# Nanobody swaps against a Balneolaceae sorting domain protein

The target is a T9SS type A sorting domain-containing protein from a Balneolaceae bacterium.

Target sequence: MLKFSAGGEFLYAATQGEGVFRYQLREVVTTSTEPSLDVPKQIRLNQNYPNPFNPSTVIRYSLAQAAMVQLEVFDTSGRKVATLVHRHKAAGEHTVTFDASKLSSGIYLYKLNANGHQISRKMTLVK

Starting nanobody binder, numbered sequentially along the chain: QVQLQESGGGLVQAGGSLRLSCAASGNIFSILFLGWYRQAPGKEREFVAAIFDDGDTDYADSVKGRFTISRDNAKNTVYLQMNSLKPEDTAVYYCASEFAEYWGQGTQVTVSS

Backbone model:
């Protein structure tokens, strides 16, 4: 019975029983699994799925706070070939579908800009 | 800041080989790939090859099968092995990061016939 927690000790169980019920609870017992509310703690850009893709893929990103978001796609020469997001988005998880039916097979980069942060990843289009 | 220094250019006969090097220094963990670009006089800059942080590579069609990009992570150096060189490979070769955020100064490659 090791440290518990927001109630001092326990949960705790049913092991003492005298006039005061101190449950501290389980663990694990019935420890509560920490259900985090799903607000991310930092900006994140995930690998697209599927990858390789043909001709559509899903890009997931997360924001720690509301921000103006730019999510853009480039070829390896650095030319922009698409803008997927250019608008204000709330904190939390977001997704966007990219349809590359008009592009040639190859490696592309996608770049997220939000709140002064920039994250890039690559994706592979195989038609 | 990332700094890129190319070396290894020179004069070579057609059919010969050269190996270019791009040494990277500074905050190199912030870059997604290093690539080689080239520009001949009077022509637009063109993509040659790139190697990504996960080891994937990409090549322009004009150099596939003749050029190989590789890297040495211990030295933070990317190499371009250029075999079967042709006069049309004559250009200034530049090392650059994604989106051309960082560029080197360039190294001249001249292939004589």
């Amino acid at each position: 019975m090791l440290k518990f927690s927001a109630g001092g000790e326990f949960l705790y169980a049913a092991t003492q029983g005298e006039g005061v019920f101190r449950y501290q609870l389980r663990e694990v017992v019935t420890t509560s699994t920490e259900p985090s509310l799903d607000v991310p703690k930092q900006i994140r850009l995930n690998q697209n799925y599927p990858n390789p893709f043909n001709p559509s893929t899903v890009i997931r990103y997360s924001l720690a706070q509301a921000a103006m978001v730019q999510l853009e796609v480039f070829d390896t020469s650095g030319r922009k070939v698409a803008t997927l997001v250019h608008r204000h988005k709330a904190a939390g998880e977001h997704t966007v579908t990219f349809d590359a039916s008009k592009l040639s097979s190859g490696i592309y980069l996608y770049k997220l800009n939000a709140n002064g942060h920039q994250i890039s990843r690559k994706m592979t289009l195989v038609k | 800041q990332v700094q890129l220094q190319e070396s290894g250019g020179g004069l070579v006969q057609a059919g010969g080989s050269l190996r270019l090097s791009c040494a990277a220094s500074g905050n190199i963990f912030s870059i997604l790939f290093l690539g080689w670009y080239r520009q001949a006089p009077g022509k637009e800059r063109e993509f040659v090859a790139a190697i990504f942080d996960d080891g994937d590579t990409d090549y322009a069609d004009s150099v596939k099968g003749r050029f190989t990009i590789s890297r040495d992570n211990a030295k933070n150096t990317v190499y371009l092995q250029m075999n079967s060189l042709k006069p049309e490979d004559t250009a200034v070769y530049y090392c650059a990061s994604e989106f051309a955020e960082y560029w080197g100064q360039g190294t001249q490659v001249t292939v004589s016939s």

All structures and outcomes here are model predictions rather than experimental measurements.

## CDR2 and CDR3

How does swapping the binder's aspartate 56 to glutamate and alanine 100 to leucine affect recognition of the target?

Predicted recognition improves, and both swaps are kept. In CDR2, Glu56 preserves the salt bridge to target Lys122, while its longer chain rests against target Ile107 instead of along the lysine. In CDR3, Leu100 grazes target Ser77 and Gly78, where alanine had no steady contact. The pose shifts, and binder Leu32 leaves target Leu109. Neither swap can be credited alone.

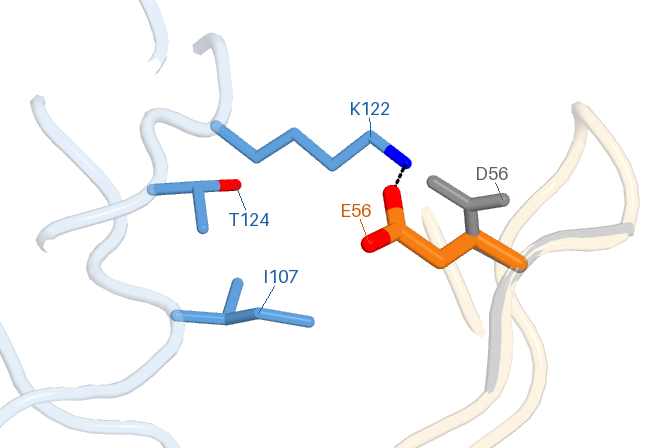
Aspartate 56 to glutamate, with the old side chain gray, the new one orange, and target Ile107, Lys122 and Thr124 blue. The close-ups each come from a single predicted structure, whose polar contacts are dashed; the description keeps to bonds found in a majority of the models.

Does aspartate 58 to asparagine make a stronger binder, a weaker one, or no change?

Essentially no change is predicted, so Asp58 stays. Both side chains lie against target Ile107, although the pose moves. They are similar in size, which suggests this CDR2 contact does not need a negative charge.

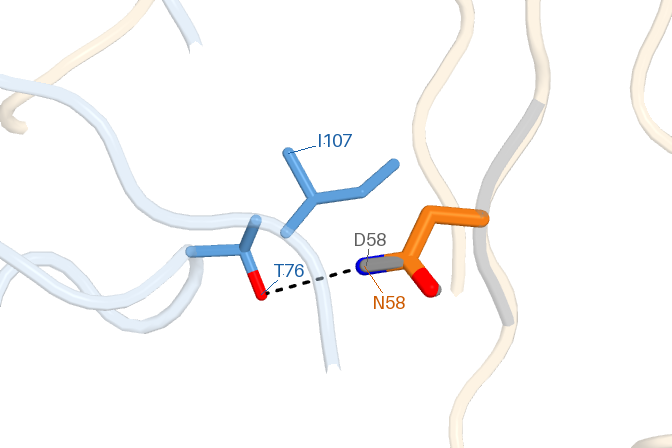
Aspartate 58 to asparagine, with target Thr76 and Ile107.

How does tyrosine 102 to glycine stack up against the best design so far?

It falls far behind in predicted binding and is dropped. Tyr102 has no steady target contact, yet with glycine the binder cannot be placed with confidence. Contacts do not explain this. Perhaps the ring supports CDR3, or glycine makes the loop too flexible.

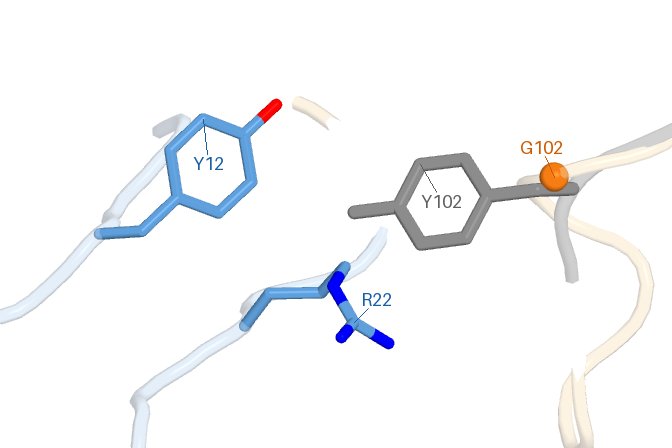
Tyrosine 102 to glycine, laid onto the earlier pose, with target Tyr12 and Arg22.

## CDR1 and CDR3 around target Leu109

Does phenylalanine 33 to methionine bind more tightly than the best design so far?

Yes, far more tightly by prediction, and Met33 is carried forward. In CDR1, the phenylalanine ring pressed against target Leu109, whereas methionine only brushes Leu109 and Thr76 in a shifted pose. A slimmer, flexible hydrophobic chain may let the surrounding residues settle better.

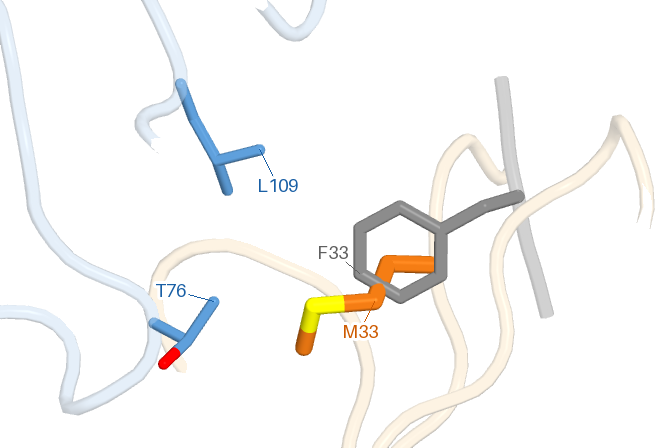
Phenylalanine 33 to methionine, with target Thr76 and Leu109.

Does isoleucine 31 to leucine leave binding intact?

Yes, predicted binding is essentially untouched, and the swap is not adopted. A faint contact with target Leu2 disappears, while binder Leu32 regains target Leu109 as the pose adjusts. Position 31 seems peripheral to the interface.

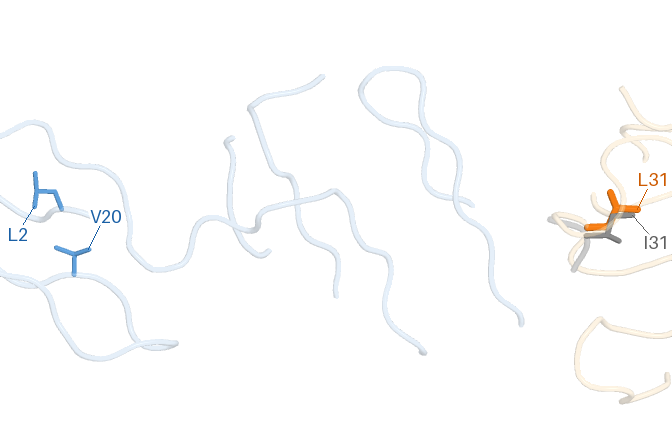
Isoleucine 31 to leucine, with target Leu2 and Val20.

What does glutamate 98 to tryptophan do to recognition?

Predicted recognition suffers badly, so the swap is discarded. Glu98 in CDR3 only skimmed target Leu109, while tryptophan lies against both Leu109 and Phe74. The pose shifts, and binder Phe99 loses Leu109 even as binder Leu32 gains it. The large ring probably crowds a hydrophobic patch that Phe99 already fills well.

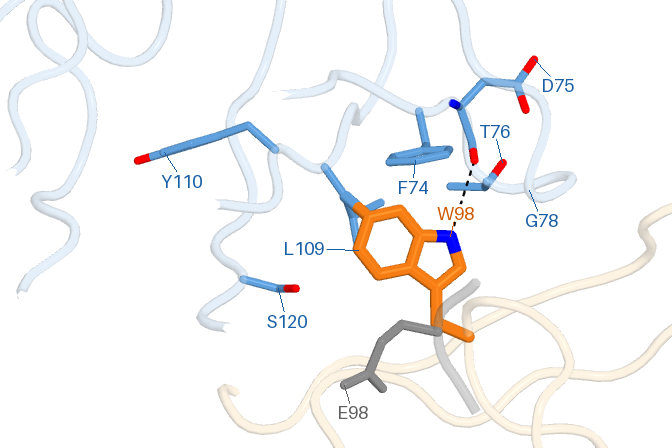
Glutamate 98 to tryptophan, with target residues including Phe74, Thr76 and Leu109.

## The loops facing the target's strands

Where do isoleucine 28 to glutamate, leucine 32 to methionine, aspartate 58 to glutamate and phenylalanine 99 to tyrosine together belong: stronger, weaker or unchanged?

The predicted binder is weaker, and none is kept. Glu28 loses a light touch on target Leu2. Met32 adds target Leu109 and Lys122 to its contacts with Ser120 and Arg121. Glu58 trades a hydrogen bond to target Thr76 for one to the backbone of Ile107. Tyr99 keeps the ring's contacts and adds a hydrogen bond to target Ser120. These gains, in a shifted pose, do not explain the decline, and no swap can be singled out.

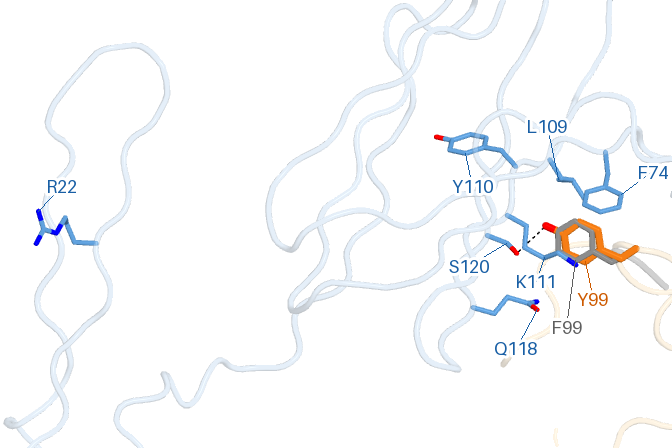
Phenylalanine 99 to tyrosine, with target residues including Phe74, Leu109, Lys111 and Ser120.

How does serine 30 to tyrosine with leucine 100 to serine compare with the best design so far?

It comes in behind on predicted binding, and both are dropped. The pose moves, and Tyr30 loses serine's slight contact with target Tyr23. Ser100 grazes target Ser77 just as leucine did. Such small contact changes leave the cause unclear, though losing leucine's hydrophobic bulk could contribute.

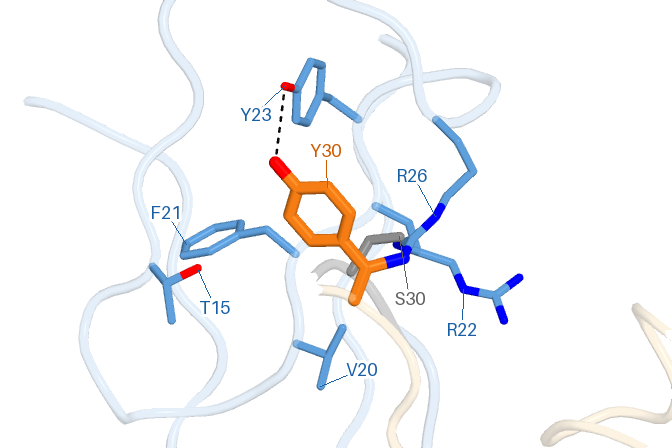
Serine 30 to tyrosine, with target residues including Val20, Arg22 and Tyr23.

Does phenylalanine 52 to tyrosine tighten binding?

No, it is predicted to bind far less tightly, so Phe52 stays. This CDR2 ring spans target Ile107, Leu109 and Lys122. Tyrosine loses Leu109 as the pose shifts, and binder Leu32 picking up that contact does not compensate. The added hydroxyl is probably too polar or too bulky for this largely hydrophobic spot.

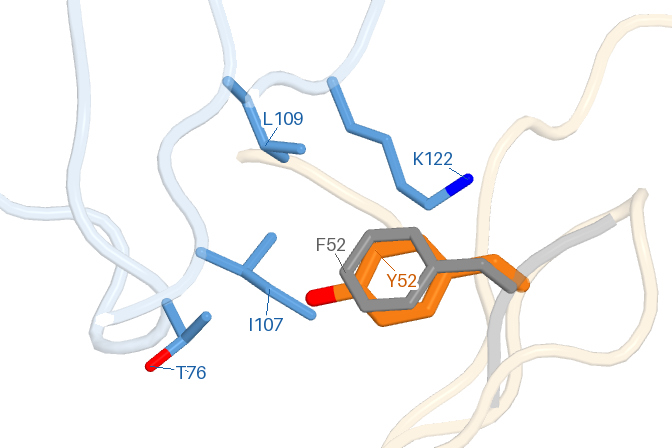
Phenylalanine 52 to tyrosine, with target Thr76, Ile107, Leu109 and Lys122.

Does binding survive isoleucine 28 to valine, isoleucine 31 to threonine, aspartate 54 to serine and phenylalanine 99 to tyrosine?

Predicted binding is severely impaired, and the set is discarded. Positions 28 and 31 lose their faint contacts with target Leu2. In the shifted pose, Tyr99 again hydrogen bonds to target Ser120, and binder Leu32 reaches target Leu109. Uncharged Ser54 cannot form Asp54's salt bridge with target Lys122, a plausible cause that this round does not isolate.

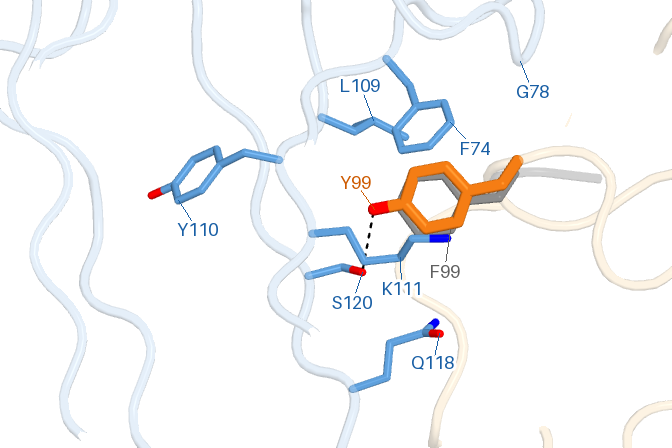
Phenylalanine 99 to tyrosine, with target residues including Phe74, Leu109, Gln118 and Ser120.

What happens to recognition with isoleucine 31 to phenylalanine, leucine 34 to isoleucine, aspartate 53 to histidine and glutamate 98 to serine?

Recognition is predicted to improve, and all four are carried forward. None of the new side chains touches the target steadily, and the light contacts of position 31 with target Leu2 and position 98 with target Leu109 vanish. As the pose shifts, binder Leu32 settles against target Leu109 and binder Met33 against target Thr76. The benefit may be indirect, through loop shape. Leu32's gain alone is unlikely to explain it, since it also appears in poorer variants.

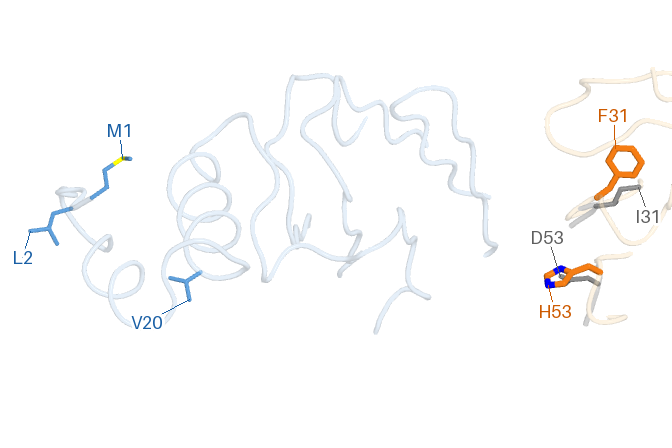
Aspartate 53 to histidine and isoleucine 31 to phenylalanine, with target Met1, Leu2 and Val20.

## The hydrophobic patch and its rim

Is phenylalanine 99 to leucine a stronger binder, a weaker one, or neither?

It is much weaker by prediction and is not kept. Leucine still meets target Phe74, Leu109 and Lys111, but it loses Ser120 and the pose shifts. The broad, flat ring seems to cover this strand surface in a way that a smaller branched chain cannot.

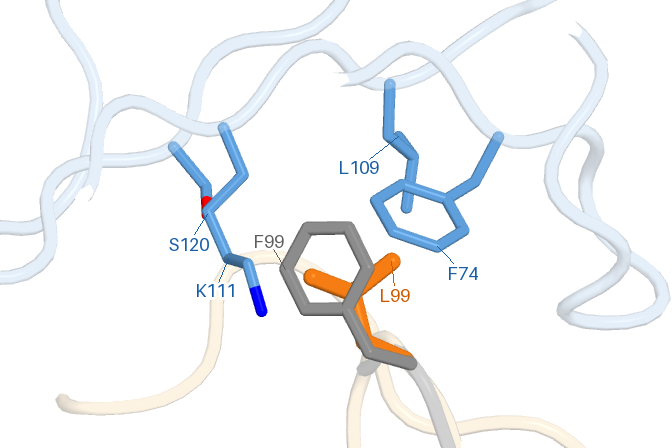
Phenylalanine 99 to leucine, with target Phe74, Leu109, Lys111 and Ser120.

Where does phenylalanine 52 to lysine with aspartate 58 to phenylalanine stand against the best design so far?

It lands far behind in predicted binding, and both are dropped. Both original residues touched target Ile107, but the variant has no reliable placement from which to read contacts. Lysine would bring a positive charge to a hydrophobic site beside target Lys122, though the bulk of Phe58 may also interfere.

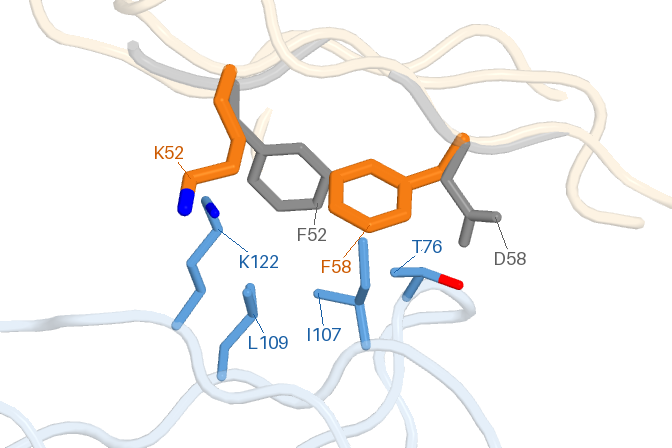
Phenylalanine 52 to lysine and aspartate 58 to phenylalanine, laid onto the earlier pose, with target Thr76, Ile107, Leu109 and Lys122.

Does changing methionine 33 back to phenylalanine give tighter binding?

No, modelled binding is far looser, so Met33 remains. The ring exchanges methionine's contact with target Thr76 for Leu109, and binder Glu56 loses target Ile107. Methionine is thus strongly favored in two different backgrounds, possibly because the rigid ring disturbs the fit of its neighbors.

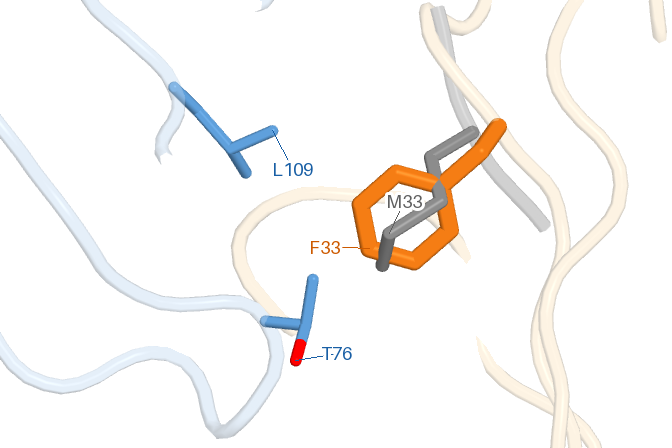
Methionine 33 to phenylalanine, with target Thr76 and Leu109.

Do glutamate 56 to aspartate and aspartate 58 to threonine leave binding intact?

Yes, predicted binding is about the same, and neither is adopted. Asp56 keeps the salt bridge to target Lys122 but leaves Ile107, while Thr58 only brushes target Thr76 and Ile107. Elsewhere, binder His53 meets target Val20, and binder Glu101 forms a salt bridge with target Arg22. Either acid seems workable at 56, although these new contacts could mask a cost.

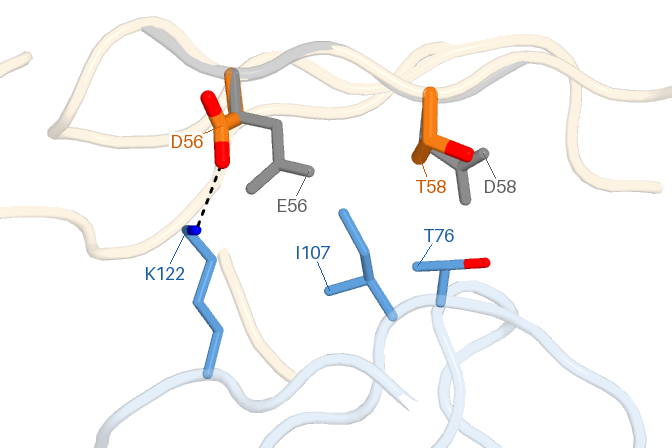
Glutamate 56 to aspartate and aspartate 58 to threonine, with target Thr76, Ile107 and Lys122.

How do leucine 32 to valine and phenylalanine 99 to tyrosine affect recognition?

Predicted recognition suffers, and both are dropped. Val32 retains target Leu109, Ser120 and Arg121. Tyr99 again adds its hydrogen bond to target Ser120, and binder Met33 gains target Leu109. The contacts do not account for the loss. Valine may fit less snugly, or the tyrosine hydroxyl may be costly to bury.

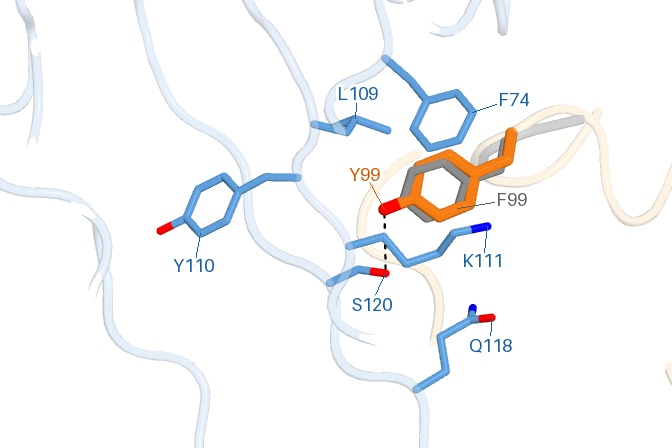
Phenylalanine 99 to tyrosine, with target residues including Phe74, Leu109, Lys111 and Ser120.

## What this target wants from a binder

The best design overall comes from round 11. It differs from the start at Phe31, Met33, Ile34, His53, Glu56, Ser98 and Leu100, and is predicted to bind far better, with a confidently modelled interface.

Final sequence: QVQLQESGGGLVQAGGSLRLSCAASGNIFSFLMIGWYRQAPGKEREFVAAIFHDGETDYADSVKGRFTISRDNAKNTVYLQMNSLKPEDTAVYYCASSFLEYWGQGTQVTVSS

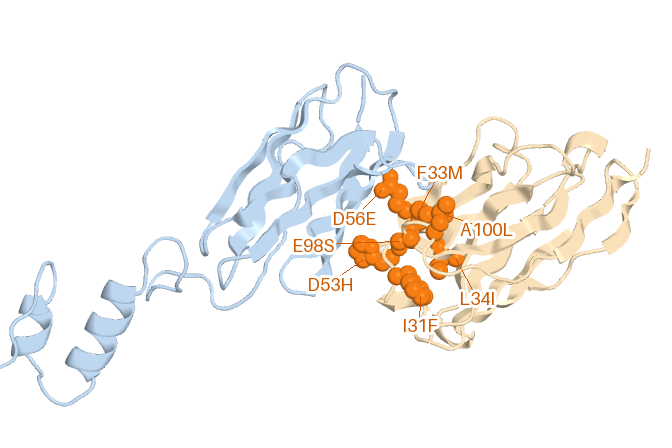
The final complex, with the target pale blue, the binder pale orange, and side chains that differ from the start as orange spheres.

The predictions favor hydrophobic cover for the target strands around Leu109. Binder Phe52 spans target Ile107, Leu109 and Lys122, and binder Phe99 spans target Phe74, Leu109, Lys111 and Ser120. Binder Leu32 adds contact with target Leu109, Ser120 and Arg121. They also favor acids at binder positions 54 and 56 to pair with target Lys122, while position 58 tolerates small polar side chains.

At the target's Thr76 to Gly78 loop, flexible methionine is favored at binder position 33. Binder Leu100 rests against target Gly78. In the binder's framework, Phe47 lies against target Thr76 and Tyr37 hydrogen bonds to that residue's backbone, though neither is varied here.

The predictions argue against phenylalanine at binder position 33, tyrosine at 52, tryptophan at 98, leucine at 99 and glycine at 102. Tyrosine at 99 appears only in poorer variants, but always alongside other swaps. Extra contacts alone are a poor guide to predicted binding on this surface.